The target is a putative pterin-4-alpha-carbinolamine dehydratase from Gammaproteobacteria; the sequence shown may be one domain of it. The binder is an antibody Fv, with heavy and light chains each numbered sequentially. Structures and binding changes alike are what a computational model predicts, not what anyone has observed.

Target: MLEELRCEACGADAIALNAAEQQTLLRELDDWSLMLRAGIPQLEKIYRFKNFKQAWAFADQIAQLAEEQFHHPAILLEWGQVTVTWWSHSIKGLHKNDFICAAKCDALV

Starting design, heavy then light: VH: QVQLQESGPGLVAPSQSLSITCTVSGFSLTDYDVNWVRQPPGKGLEWLGMISSDGKTGYNSALKSRLSISKDNSKSQVFLKMNSLHTDDTARYYCARINGGELAYWGQGTTLTVSS VL: DIVLTQSPASLSASVGETVTITCRASGNVIFFVAWYQQKQGKSPQLLVYYAERLEDGVPSRFSGSGSGTQYSLKINSLQPEDFGSYYCQHDDGWLLTFGGGTKLEIK

The predicted pose of the binder on its target:
Amino acid sequence: MLEELRCEACGADAIALNAAEQQTLLRELDDWSLMLRAGIPQLEKIYRFKNFKQAWAFADQIAQLAEEQFHHPAILLEWGQVTVTWWSHSIKGLHKNDFICAAKCDALV
Amino acid sequence: QVQLQESGPGLVAPSQSLSITCTVSGFSLTDYDVNWVRQPPGKGLEWLGMISSDGKTGYNSALKSRLSISKDNSKSQVFLKMNSLHTDDTARYYCARINGGELAYWGQGTTLTVSS
Amino acid sequence: DIVLTQSPASLSASVGETVTITCRASGNVIFFVAWYQQKQGKSPQLLVYYAERLEDGVPSRFSGSGSGTQYSLKINSLQPEDFGSYYCQHDDGWLLTFGGGTKLEIK
Repeated sequence: MLEELRCEACGADAIALNAAEQQTLLRELDDWSLMLRAGIPQLEKIYRFKNFKQAWAFADQIAQLAEEQFHHPAILLEWGQVTVTWWSHSIKGLHKNDFICAAKCDALV
Repeated sequence: QVQLQESGPGLVAPSQSLSITCTVSGFSLTDYDVNWVRQPPGKGLEWLGMISSDGKTGYNSALKSRLSISKDNSKSQVFLKMNSLHTDDTARYYCARINGGELAYWGQGTTLTVSS
Repeated sequence: DIVLTQSPASLSASVGETVTITCRASGNVIFFVAWYQQKQGKSPQLLVYYAERLEDGVPSRFSGSGSGTQYSLKINSLQPEDFGSYYCQHDDGWLLTFGGGTKLEIK
């Protein structure tokens, strides 16, 4: 299962996933979207909660996950929702780590 | 320019310890994981263990009690130590940079013979 | 722990033939499978990663395929330089596993 994998080191010479690989991994995920921002492919999901306290607790879990995997997302915390965005800065695109971490985020809910 | 080179003792007696050094160039050990793999004569590849860019280690469960991997980032060196050697530990020992199957780089390997 | 079962263990074929080597994983590895060639006396060389993507410089007569638990390496129109051993490999970011290997002898 994708959420059971561990993020690996991703240096600047790592090869970005191609479109077919991204689609295969996207099918392993629940309600994640492929985005393009400033020419950089990104993987994003909005999680919704009843209140700010629940959203905050989830954002904290995402931050802990990021530290454990040594791979870090953008986290936008708002009242009742958290937007989580994964991409690999070193390659300016999507790597298997981004999908692994997205799957691990889903496992937290 | 990525290069890895193993150096070791060549011949060691049973029950003694093995120490092999992998010297790397063309990349930083703080950015990449390094793996150790061995191959007995005429046999297949056997993964031994790894040390991650952030210094965490993982080991082959069958050998874990005898293995220790460490590194010195400033010297660009990774160290493999194996205790309580048997004649079955006779093999060629490789260090390798393997990134999920992409851009894999292997050293030439160094032969260890365990013989009395 | 994932175990990779590779078959056949050895294979003899003539130049110009097409051969297929298989690798079965004990659990779903998605497409995180690589294939290596090792010529006698040399270090392993990466051929295929992510199940089907050829490493730069690898001849197009090599192709990888598969998903889930079943993977294959196909070599079309064997050449004399294809003699050697072939290994499938999976890693979960922490632990690596190799198949038992396939020794390919050219007749």

In the starting model, the heavy chain sits over the target's loop around Arg6 to Asp13. Heavy Tyr32 rests on Gly11 and Asp13 and hydrogen-bonds to Asp13, which also forms a salt bridge with heavy Arg97. The light chain covers helical ground: Phe31 and Phe32 lie against Leu25 and its neighbors, Tyr50 against Leu17, Glu21 and Lys96, and Arg53 pairs with Glu21. Light Trp94 lies on Arg6. This design is the first running best.

## Variant 1: heavy 56, light 50 and 93

The mutations are heavy Lys56→Trp, light Tyr50→Ser and light Gly93→Tyr. In CDR-H2, Lys56 hydrogen-bonds to the backbone of target Glu68 but sits near Arg6, a like charge. Tyr50 (CDR-L2) covers Leu17, Glu21 and Lys96; the backbone of Gly93 (CDR-L3) hydrogen-bonds to Arg6.

Variant heavy Lys56→Trp, light Tyr50→Ser, light Gly93→Tyr → predicted affinity: large loss. The running best stays. The model settles on no reliable pose, so no new contacts can be read. Serine probably covers much less of the target than tyrosine does, but the loss can't be pinned on one mutation.

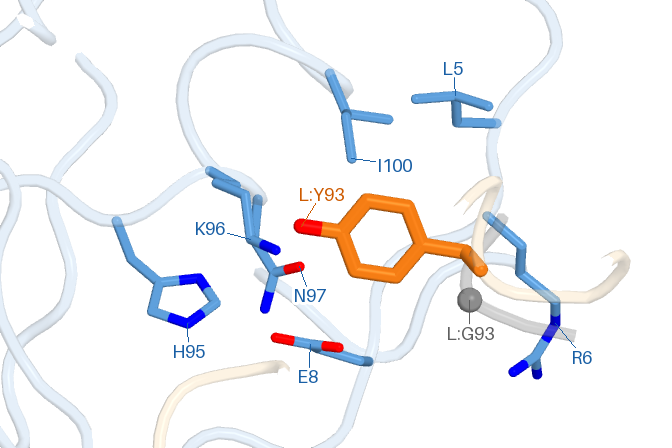
Light Gly93→Tyr, with target residues Arg6, Glu8, His95 and Lys96 among those drawn. Only one of the repeated predictions is pictured each time, with dashes for its possible hydrogen bonds; the text follows the consensus of the predictions, so the two can differ.

## Variant 2: heavy 53, light 31 and 93

Here heavy Ser53→Asn joins light Phe31→Ser and light Gly93→Leu. Ser53 (CDR-H2) only grazes target Ala9. Phe31 (CDR-L1) lies against Glu21, Thr24 and Leu25, and Gly93 again offers its backbone to Arg6.

The set was evaluated for its effect on binding to the target, and the predicted call is strongly unfavorable. The running best is unchanged. Again the pose is unreliable. Replacing Phe31 with a small polar side chain likely gives up nonpolar cover over Leu25.

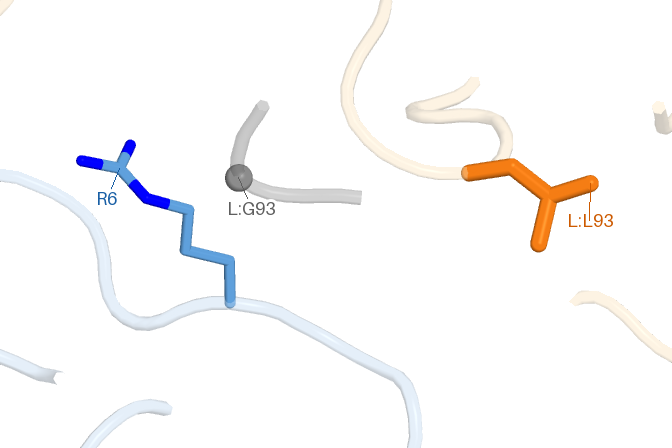
Light Gly93→Leu laid onto the earlier design's pose, with target Arg6.

## Variant 3: heavy 100 and 103, light 31

The mutations are heavy Gly100→Pro, heavy Leu103→Phe and light Phe31→Ile. The backbone of Gly100 (CDR-H3) hydrogen-bonds to target Glu8; Leu103, in the same loop, makes only slight contact with Asp13. Phe31 holds its place over Glu21, Thr24 and Leu25.

Per the run, this combination appears to compromise predicted binding severely, and it is not carried forward. No dependable contacts emerge. Proline is rigid, so it may disturb the loop backbone that reaches Glu8, though the model doesn't isolate that effect.

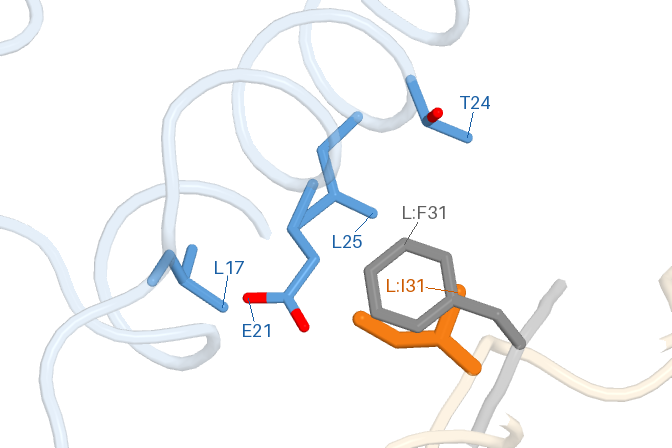
Light Phe31→Ile laid onto the earlier design's pose, with target Leu17, Glu21, Thr24 and Leu25.

## Variant 4: heavy 56 and 97, light 50

Heavy Lys56→Arg keeps a positive charge near target Arg6. Heavy Arg97→Ile replaces the CDR-H3 partner of Asp13, and light Tyr50→Asp replaces the aromatic ring over Leu17, Glu21 and Lys96.

Heavy Lys56→Arg, heavy Arg97→Ile, light Tyr50→Asp binding outlook: predicted strongly negative. The running best stands. The pose can't be trusted in detail, but isoleucine has no charge with which to answer Asp13, a plausible part of the loss.

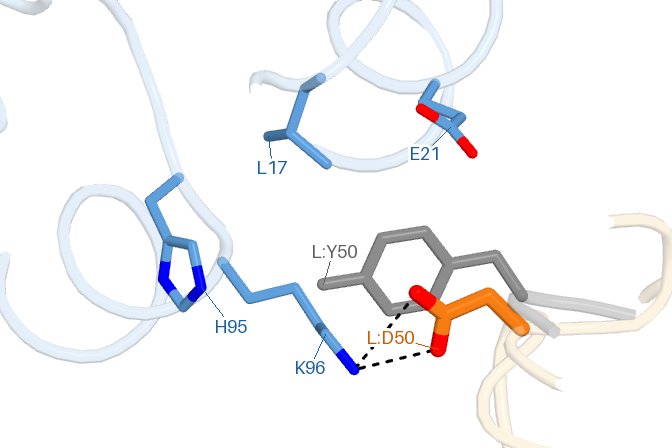
Light Tyr50→Asp, with target Leu17, Glu21, His95 and Lys96.

## Variant 5: heavy 33, light 50 and 53

The mutations are heavy Asp33→Val, light Tyr50→Leu and light Arg53→Met. Asp33 (CDR-H1) lightly touches target Glu8 and Ala9. Tyr50 covers Leu17, Glu21 and Lys96, while Arg53 (CDR-L2) forms a salt bridge with Glu21 and hydrogen-bonds to the backbone of Ala16.

In terms of binding the target, this set presumably makes the binder far inferior to the running best, which is retained. The model finds no firm placement. Methionine can't replace arginine's charge opposite Glu21, a likely but unisolated cost.

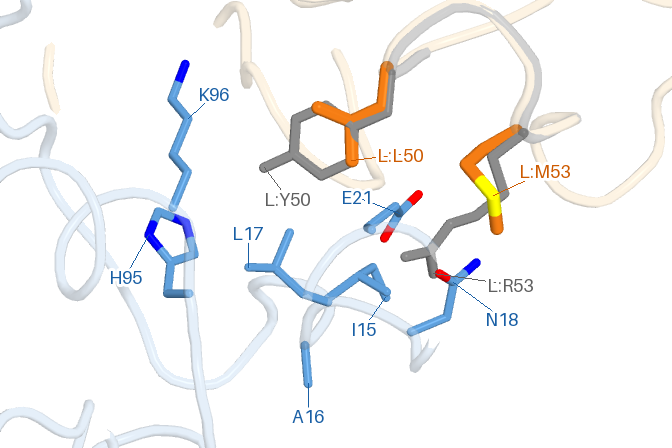
Light Arg53→Met and Tyr50→Leu laid onto the earlier design's pose, with target Ala16, Leu17 and Glu21 among those drawn.

## Variant 6: heavy 31 and 97, light 94

Heavy Asp31→Val changes a CDR-H1 residue that just brushes target Ala9. Heavy Arg97→Ser changes the salt-bridge partner of Asp13, and light Trp94→Asp changes the CDR-L3 ring lying on Arg6.

The variant, modelled in complex with the target, is seemingly a much weaker binder. It is set aside. With the pose unresolved, the contacts explain little; serine's lack of charge opposite Asp13 is one reasonable suspect.

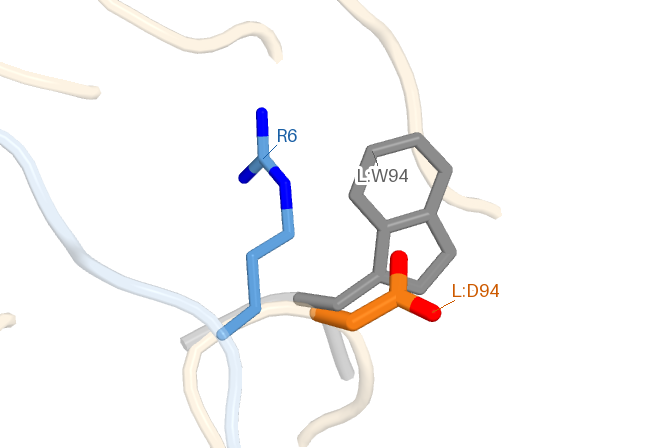
Light Trp94→Asp laid onto the earlier design's pose, with target Arg6.

## Variant 7: heavy 54 and 100, light 91

The mutations are heavy Asp54→Glu, heavy Gly100→Asn and light Asp91→Ser. Asp54 (CDR-H2) has no steady target contact. Gly100 hydrogen-bonds through its backbone to Glu8, and Asp91 (CDR-L3) places a like charge near that same glutamate.

Variant heavy Asp54→Glu, heavy Gly100→Asn, light Asp91→Ser → predicted affinity: gain. All three mutations carry forward in the new running best. Asn100 keeps the backbone bond to Glu8, lies against Ala14 and Ile15, and adds side-chain hydrogen bonds to His95 and the backbone of Ile15. Glu54 now reaches Phe70; Ser91 makes no steady contact. Asparagine's polar side chain probably suits this mixed surface, though the three mutations share the credit.

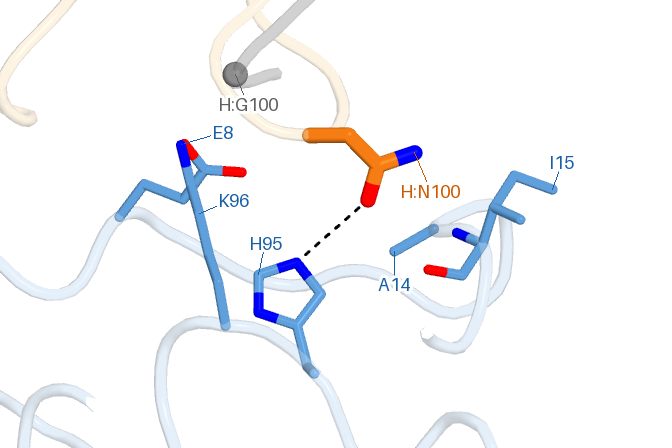
Heavy Gly100→Asn, with target Glu8, Ala14, Ile15, His95 and Lys96.

## Variant 8: heavy 54, 100 and 101

Heavy Glu54→Asp and heavy Asn100→Gly restore the starting residues at two positions, alongside heavy Gly101→Ala. Glu54 touches Phe70, Asn100 holds Glu8, Ile15 and His95, and the backbone of Gly101 hydrogen-bonds to Glu8.

The set was evaluated for its effect on binding to the target, and the predicted call is strongly unfavorable. The running best remains. Gly100 now bonds backbone to backbone with Ala19, Ala101 merely grazes Ala19, and Asp54 has no steady contact. Light Ile30 also loses Leu2. Without asparagine's side chain, the loop probably has less to hold it near Ile15 and His95.

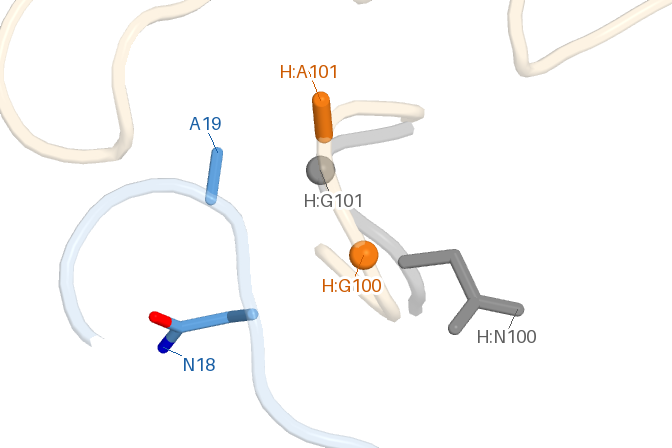
Heavy Asn100→Gly and Gly101→Ala, the old binder laid onto the new pose, with target Asn18 and Ala19.

## Variant 9: heavy 98 and 101, light 94

The mutations are heavy Ile98→Gln, heavy Gly101→Ser and light Trp94→Tyr. Ile98 (CDR-H3) slightly touches Glu8, Gly101 bonds to Glu8 through its backbone, and Trp94 lies on Arg6.

Per the run, this combination appears to compromise predicted binding severely, so nothing is carried forward. None of the new residues keeps a steady contact. Heavy Tyr32 leaves Asp13, Asp33 loses its salt bridge with Arg6, and Glu54 leaves Phe70. The whole interface shifts, and the contacts don't show which mutation starts it.

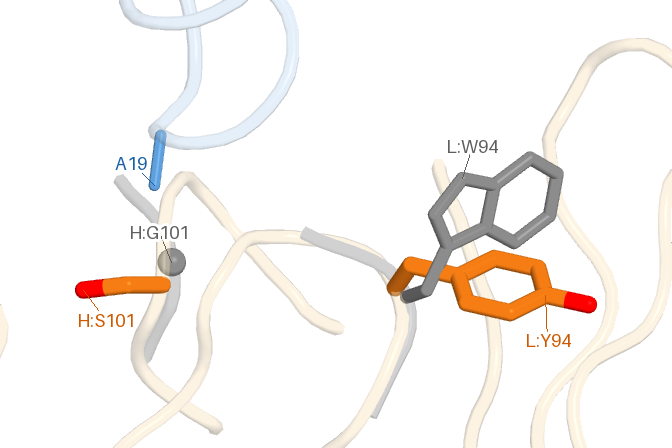
Heavy Gly101→Ser and light Trp94→Tyr, the old binder laid onto the new pose, with target Ala19.

## Variant 10: heavy 99 and 102, light 30

Heavy Asn99→Ser changes a CDR-H3 residue in slight contact with Glu8, Asp13 and Ala14. Heavy Glu102→Ala changes one with no steady contact, and light Ile30→Leu changes a CDR-L1 residue lying on Leu2.

Heavy Asn99→Ser, heavy Glu102→Ala, light Ile30→Leu binding outlook: predicted likely positive. All three enter the running best. Ser99 hydrogen-bonds to Asp13, and Leu30 covers Met1, Leu25 and Glu28; Ala102 still touches nothing steadily. Tyr32 gains a hydrogen bond to the backbone of Ala12. Leucine's nonpolar side chain likely suits Met1 and Leu25, but the gain belongs to the set.

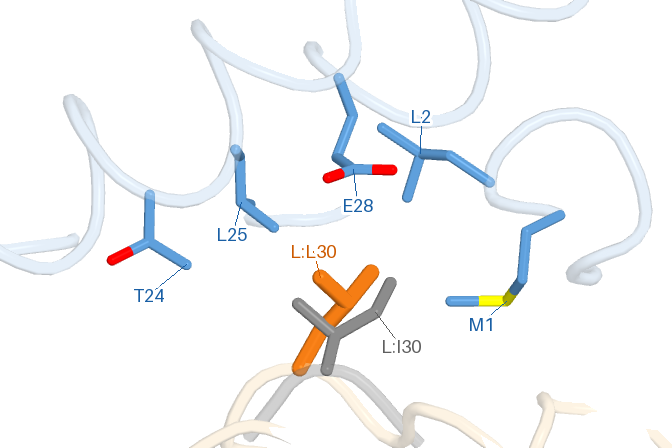
Light Ile30→Leu, with target Met1, Leu2, Thr24, Leu25 and Glu28.

## Variant 11: light 31, 49 and 93

All three mutations are in the light chain: Phe31→Tyr, Tyr49→Leu and Gly93→Lys. Phe31 lies over Leu17, Glu21, Thr24 and Leu25. Framework Tyr49 rests on Ile15, and Gly93 holds Arg6 through its backbone.

In terms of binding the target, this set presumably makes the binder far inferior to the running best, which stays. Tyr31 gains a hydrogen bond to the backbone of Glu21 but leaves Leu17. Leu49 hardly meets Ile15, and Lys93 loses the bond to Arg6, as does neighboring Asp92. Lysine beside Arg6 probably adds charge repulsion.

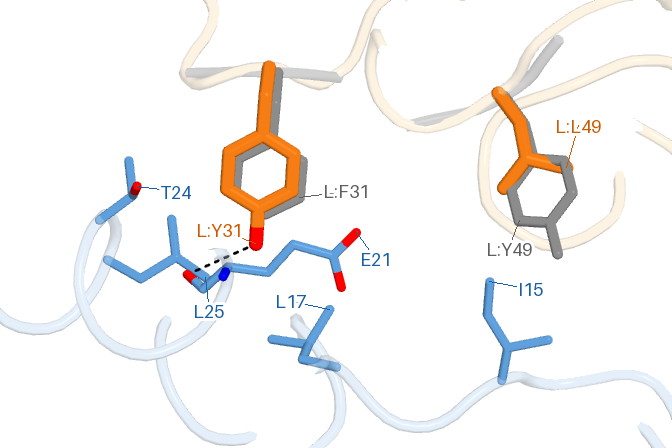
Light Phe31→Tyr and Tyr49→Leu, with target Ile15, Leu17, Glu21, Thr24 and Leu25.

## Variant 12: heavy 53, 100 and 101

The mutations are heavy Ser53→Val, heavy Asn100→Asp and heavy Gly101→Lys. Ser53 grazes Ala9; Asn100 engages Glu8, Asp13, Ala14 and Ile15; Gly101 bonds to Glu8 through its backbone.

The variant, modelled in complex with the target, is seemingly no different as a binder. The running best is kept. Val53 covers Ala9, Asp100 bonds to His95 and the backbone of Ile15, and Lys101 lies on Ile15. Both backbone bonds to Glu8 disappear, so the new contacts probably offset those lost.

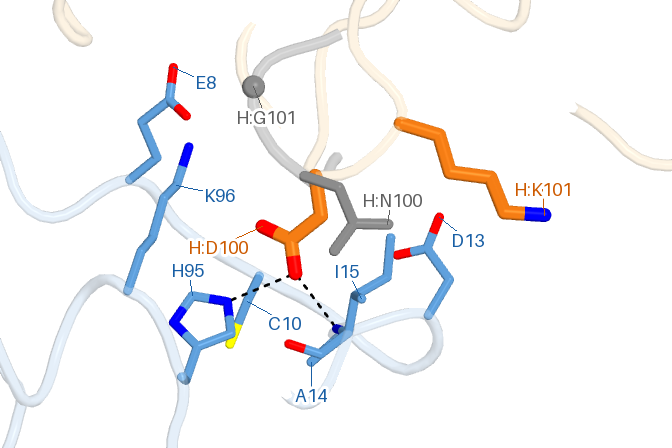
Heavy Asn100→Asp and Gly101→Lys, with target Glu8, Asp13, Ile15, His95 and Lys96 among those drawn.

## Variant 13: heavy 32, 52 and 101

Heavy Tyr32→Trp changes the CDR-H1 ring that lies on Gly11 and Asp13 and hydrogen-bonds to Asp13 and the backbone of Ala12. Heavy Ser52→Arg changes a CDR-H2 residue close to Arg6, and heavy Gly101→Asp changes the loop at Glu8.

Variant heavy Tyr32→Trp, heavy Ser52→Arg, heavy Gly101→Asp → predicted affinity: large loss. The running best holds. Trp32 keeps the packing but not the hydrogen bonds. Arg52 bonds to the backbone of Cys7; Asp101 pairs with Lys96 yet crowds Glu8 with like charge. That repulsion may contribute, as may the lost Asp33–Arg6 salt bridge.

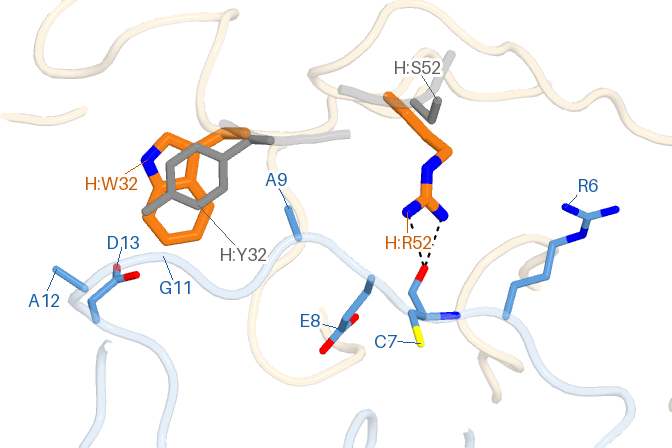
Heavy Tyr32→Trp and Ser52→Arg, with target Arg6, Cys7, Glu8, Ala12 and Asp13 among those drawn.

## Variant 14: heavy 53, 99 and 101

The mutations are heavy Ser53→Pro, heavy Ser99→Pro and heavy Gly101→Ser. Ser53 skims Ala9, Ser99 hydrogen-bonds to Asp13, and Gly101 bonds to Glu8 through its backbone.

The set was evaluated for its effect on binding to the target, and the predicted call is neutral. The running best is unchanged. Pro53 covers Ala9 and Pro99 rests on Asp13. Ser101 keeps its backbone bond and adds side-chain hydrogen bonds to Glu8 and Lys96. These polar gains probably balance the lost hydrogen bonds, including Tyr32's to Ala12.

## Variant 15: heavy 33, 98 and 100

Heavy Asp33→Ser changes the salt-bridge partner of Arg6. Heavy Ile98→Ser changes a side chain lying on Glu8, and heavy Asn100→Tyr changes the residue bonded to Glu8, Asp13 and Ile15.

Per the run, this combination appears to compromise predicted binding, and the running best stays. Ser33 only skims Arg6, Ser98 has no steady contact, and Tyr100 lies on Asp13 and Ile15 without the former hydrogen bonds. Losing charge pairing and polar contacts together likely outweighs the added ring.

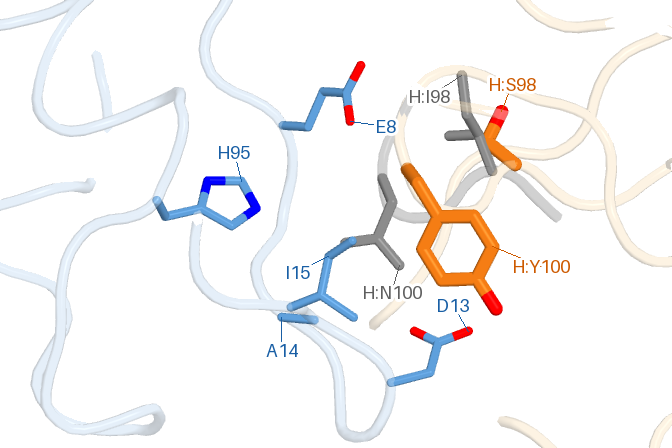
Heavy Asn100→Tyr and Ile98→Ser, with target Glu8, Asp13, Ala14, Ile15 and His95.

## Variant 16: heavy 99, light 32 and 94

The mutations are heavy Ser99→Gly, light Phe32→Trp and light Trp94→Leu. Ser99 hydrogen-bonds to Asp13, Phe32 (CDR-L1) covers Leu5, Leu25 and Lys96, and Trp94 lies on Arg6.

Heavy Ser99→Gly, light Phe32→Trp, light Trp94→Leu binding outlook: predicted likely negative. Nothing is carried forward. Trp32 adds Leu2 to its contacts and Leu94 still covers Arg6, while Gly99 barely meets Glu8. Having no side chain, glycine probably leaves Asp13 less well covered.

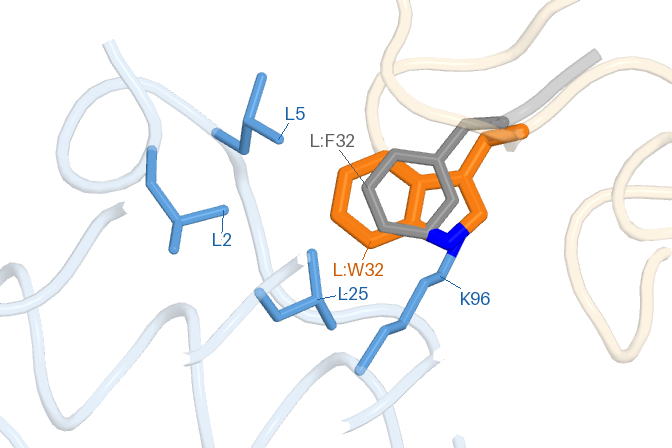
Light Phe32→Trp, with target Leu2, Leu5, Leu25 and Lys96.

## Variant 17: heavy 98 and 99, light 50

Heavy Ile98→Tyr changes the side chain on Glu8, heavy Ser99→Phe the hydrogen-bonding partner of Asp13, and light Tyr50→Ile the ring on Leu17.

In terms of binding the target, this set presumably makes the binder far inferior to the running best, which is retained. Tyr98 hydrogen-bonds to Glu8, Phe99 covers Ala9, Asp13 and Ala14, and Ile50 moves to Ile15. Yet heavy Tyr32 loses Gly11, Ala12 and Asp13. The larger rings in CDR-H3 may crowd it out.

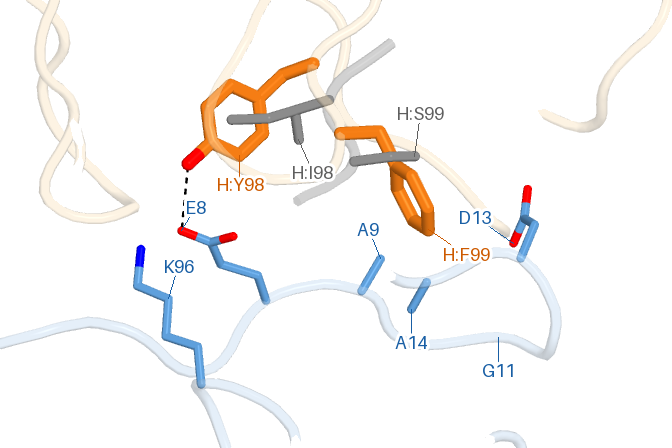
Heavy Ser99→Phe and Ile98→Tyr, with target Glu8, Ala9, Gly11, Asp13 and Ala14 among those drawn.

## Variant 18: heavy 101, light 30 and 94

The mutations are heavy Gly101→Ser, light Leu30→Phe and light Trp94→Tyr. Gly101 bonds to Glu8 through its backbone, Leu30 covers Met1, Leu25 and Glu28, and Trp94 lies on Arg6.

The variant, modelled in complex with the target, is seemingly no different as a binder. The running best stays. Ser101 adds hydrogen bonds to Glu8 and Lys96, Phe30 extends to Leu2 and Leu5, and Tyr94 still covers Arg6. Against that, Asp33 loses its salt bridge with Arg6 and Ile98 leaves Glu8. Gains and losses probably cancel.

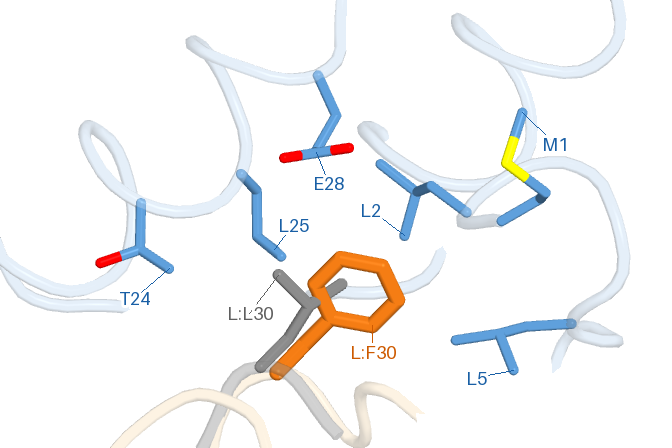
Light Leu30→Phe, with target Met1, Leu2, Leu5, Thr24, Leu25 and Glu28.

## The final design and what the target wants

The overall best is the design from variant 10, predicted to bind better than the start. It carries heavy Asp54→Glu, Asn99→Ser, Gly100→Asn and Glu102→Ala, with light Ile30→Leu and Asp91→Ser.

Final design, heavy then light: VH: QVQLQESGPGLVAPSQSLSITCTVSGFSLTDYDVNWVRQPPGKGLEWLGMISSEGKTGYNSALKSRLSISKDNSKSQVFLKMNSLHTDDTARYYCARISNGALAYWGQGTTLTVSS VL: DIVLTQSPASLSASVGETVTITCRASGNVLFFVAWYQQKQGKSPQLLVYYAERLEDGVPSRFSGSGSGTQYSLKINSLQPEDFGSYYCQHSDGWLLTFGGGTKLEIK

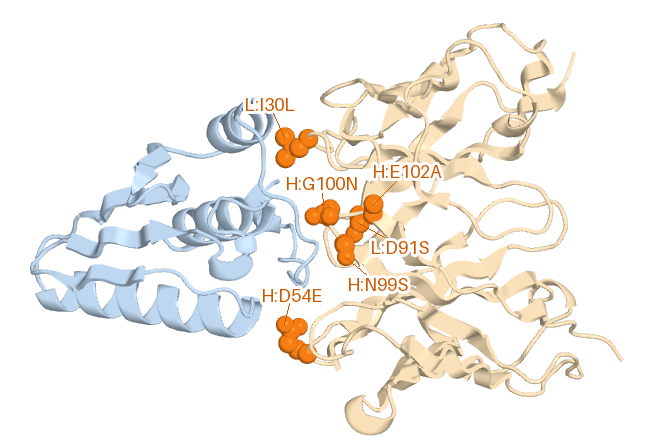
The whole final complex, target pale blue and binder pale orange, with side chains that differ from the start as orange spheres.

The predictions favor a binder that matches charge at the loop and nonpolar cover at the helices. Because every variant combines mutations, these lessons concern patterns, not proven single effects.

Around target Asp13, heavy Arg97 supplies the opposite charge and heavy Tyr32 both ring and hydrogen bonds; every set that changes either is predicted far worse. Position 99 accepts serine or proline, while glycine and phenylalanine appear only in losing sets. At position 100, asparagine and aspartate both serve, reaching Ile15 and His95; glycine, proline and tyrosine fare worse in their sets. Position 101 tolerates serine or lysine in some sets, but aspartate brings like charge to Glu8. Heavy Asp33 can pair with Arg6, though variant 18 holds parity without that bridge.

On the light chain, the predictions favor phenylalanine at 31, tyrosine at 50 and arginine at 53, facing Leu17, Glu21 and Leu25. Position 30 wants a nonpolar side chain, leucine or phenylalanine. Glycine at 93 is best left alone, since tyrosine, leucine and lysine all sit in heavily losing sets. Over Arg6, position 94 favors an aromatic ring: tryptophan, or tyrosine in the right company.

What to avoid, on these predictions, is removing the charges that answer Asp13 and Glu21, adding acid beside Glu8 or base beside Arg6, and crowding CDR-H3 with large rings.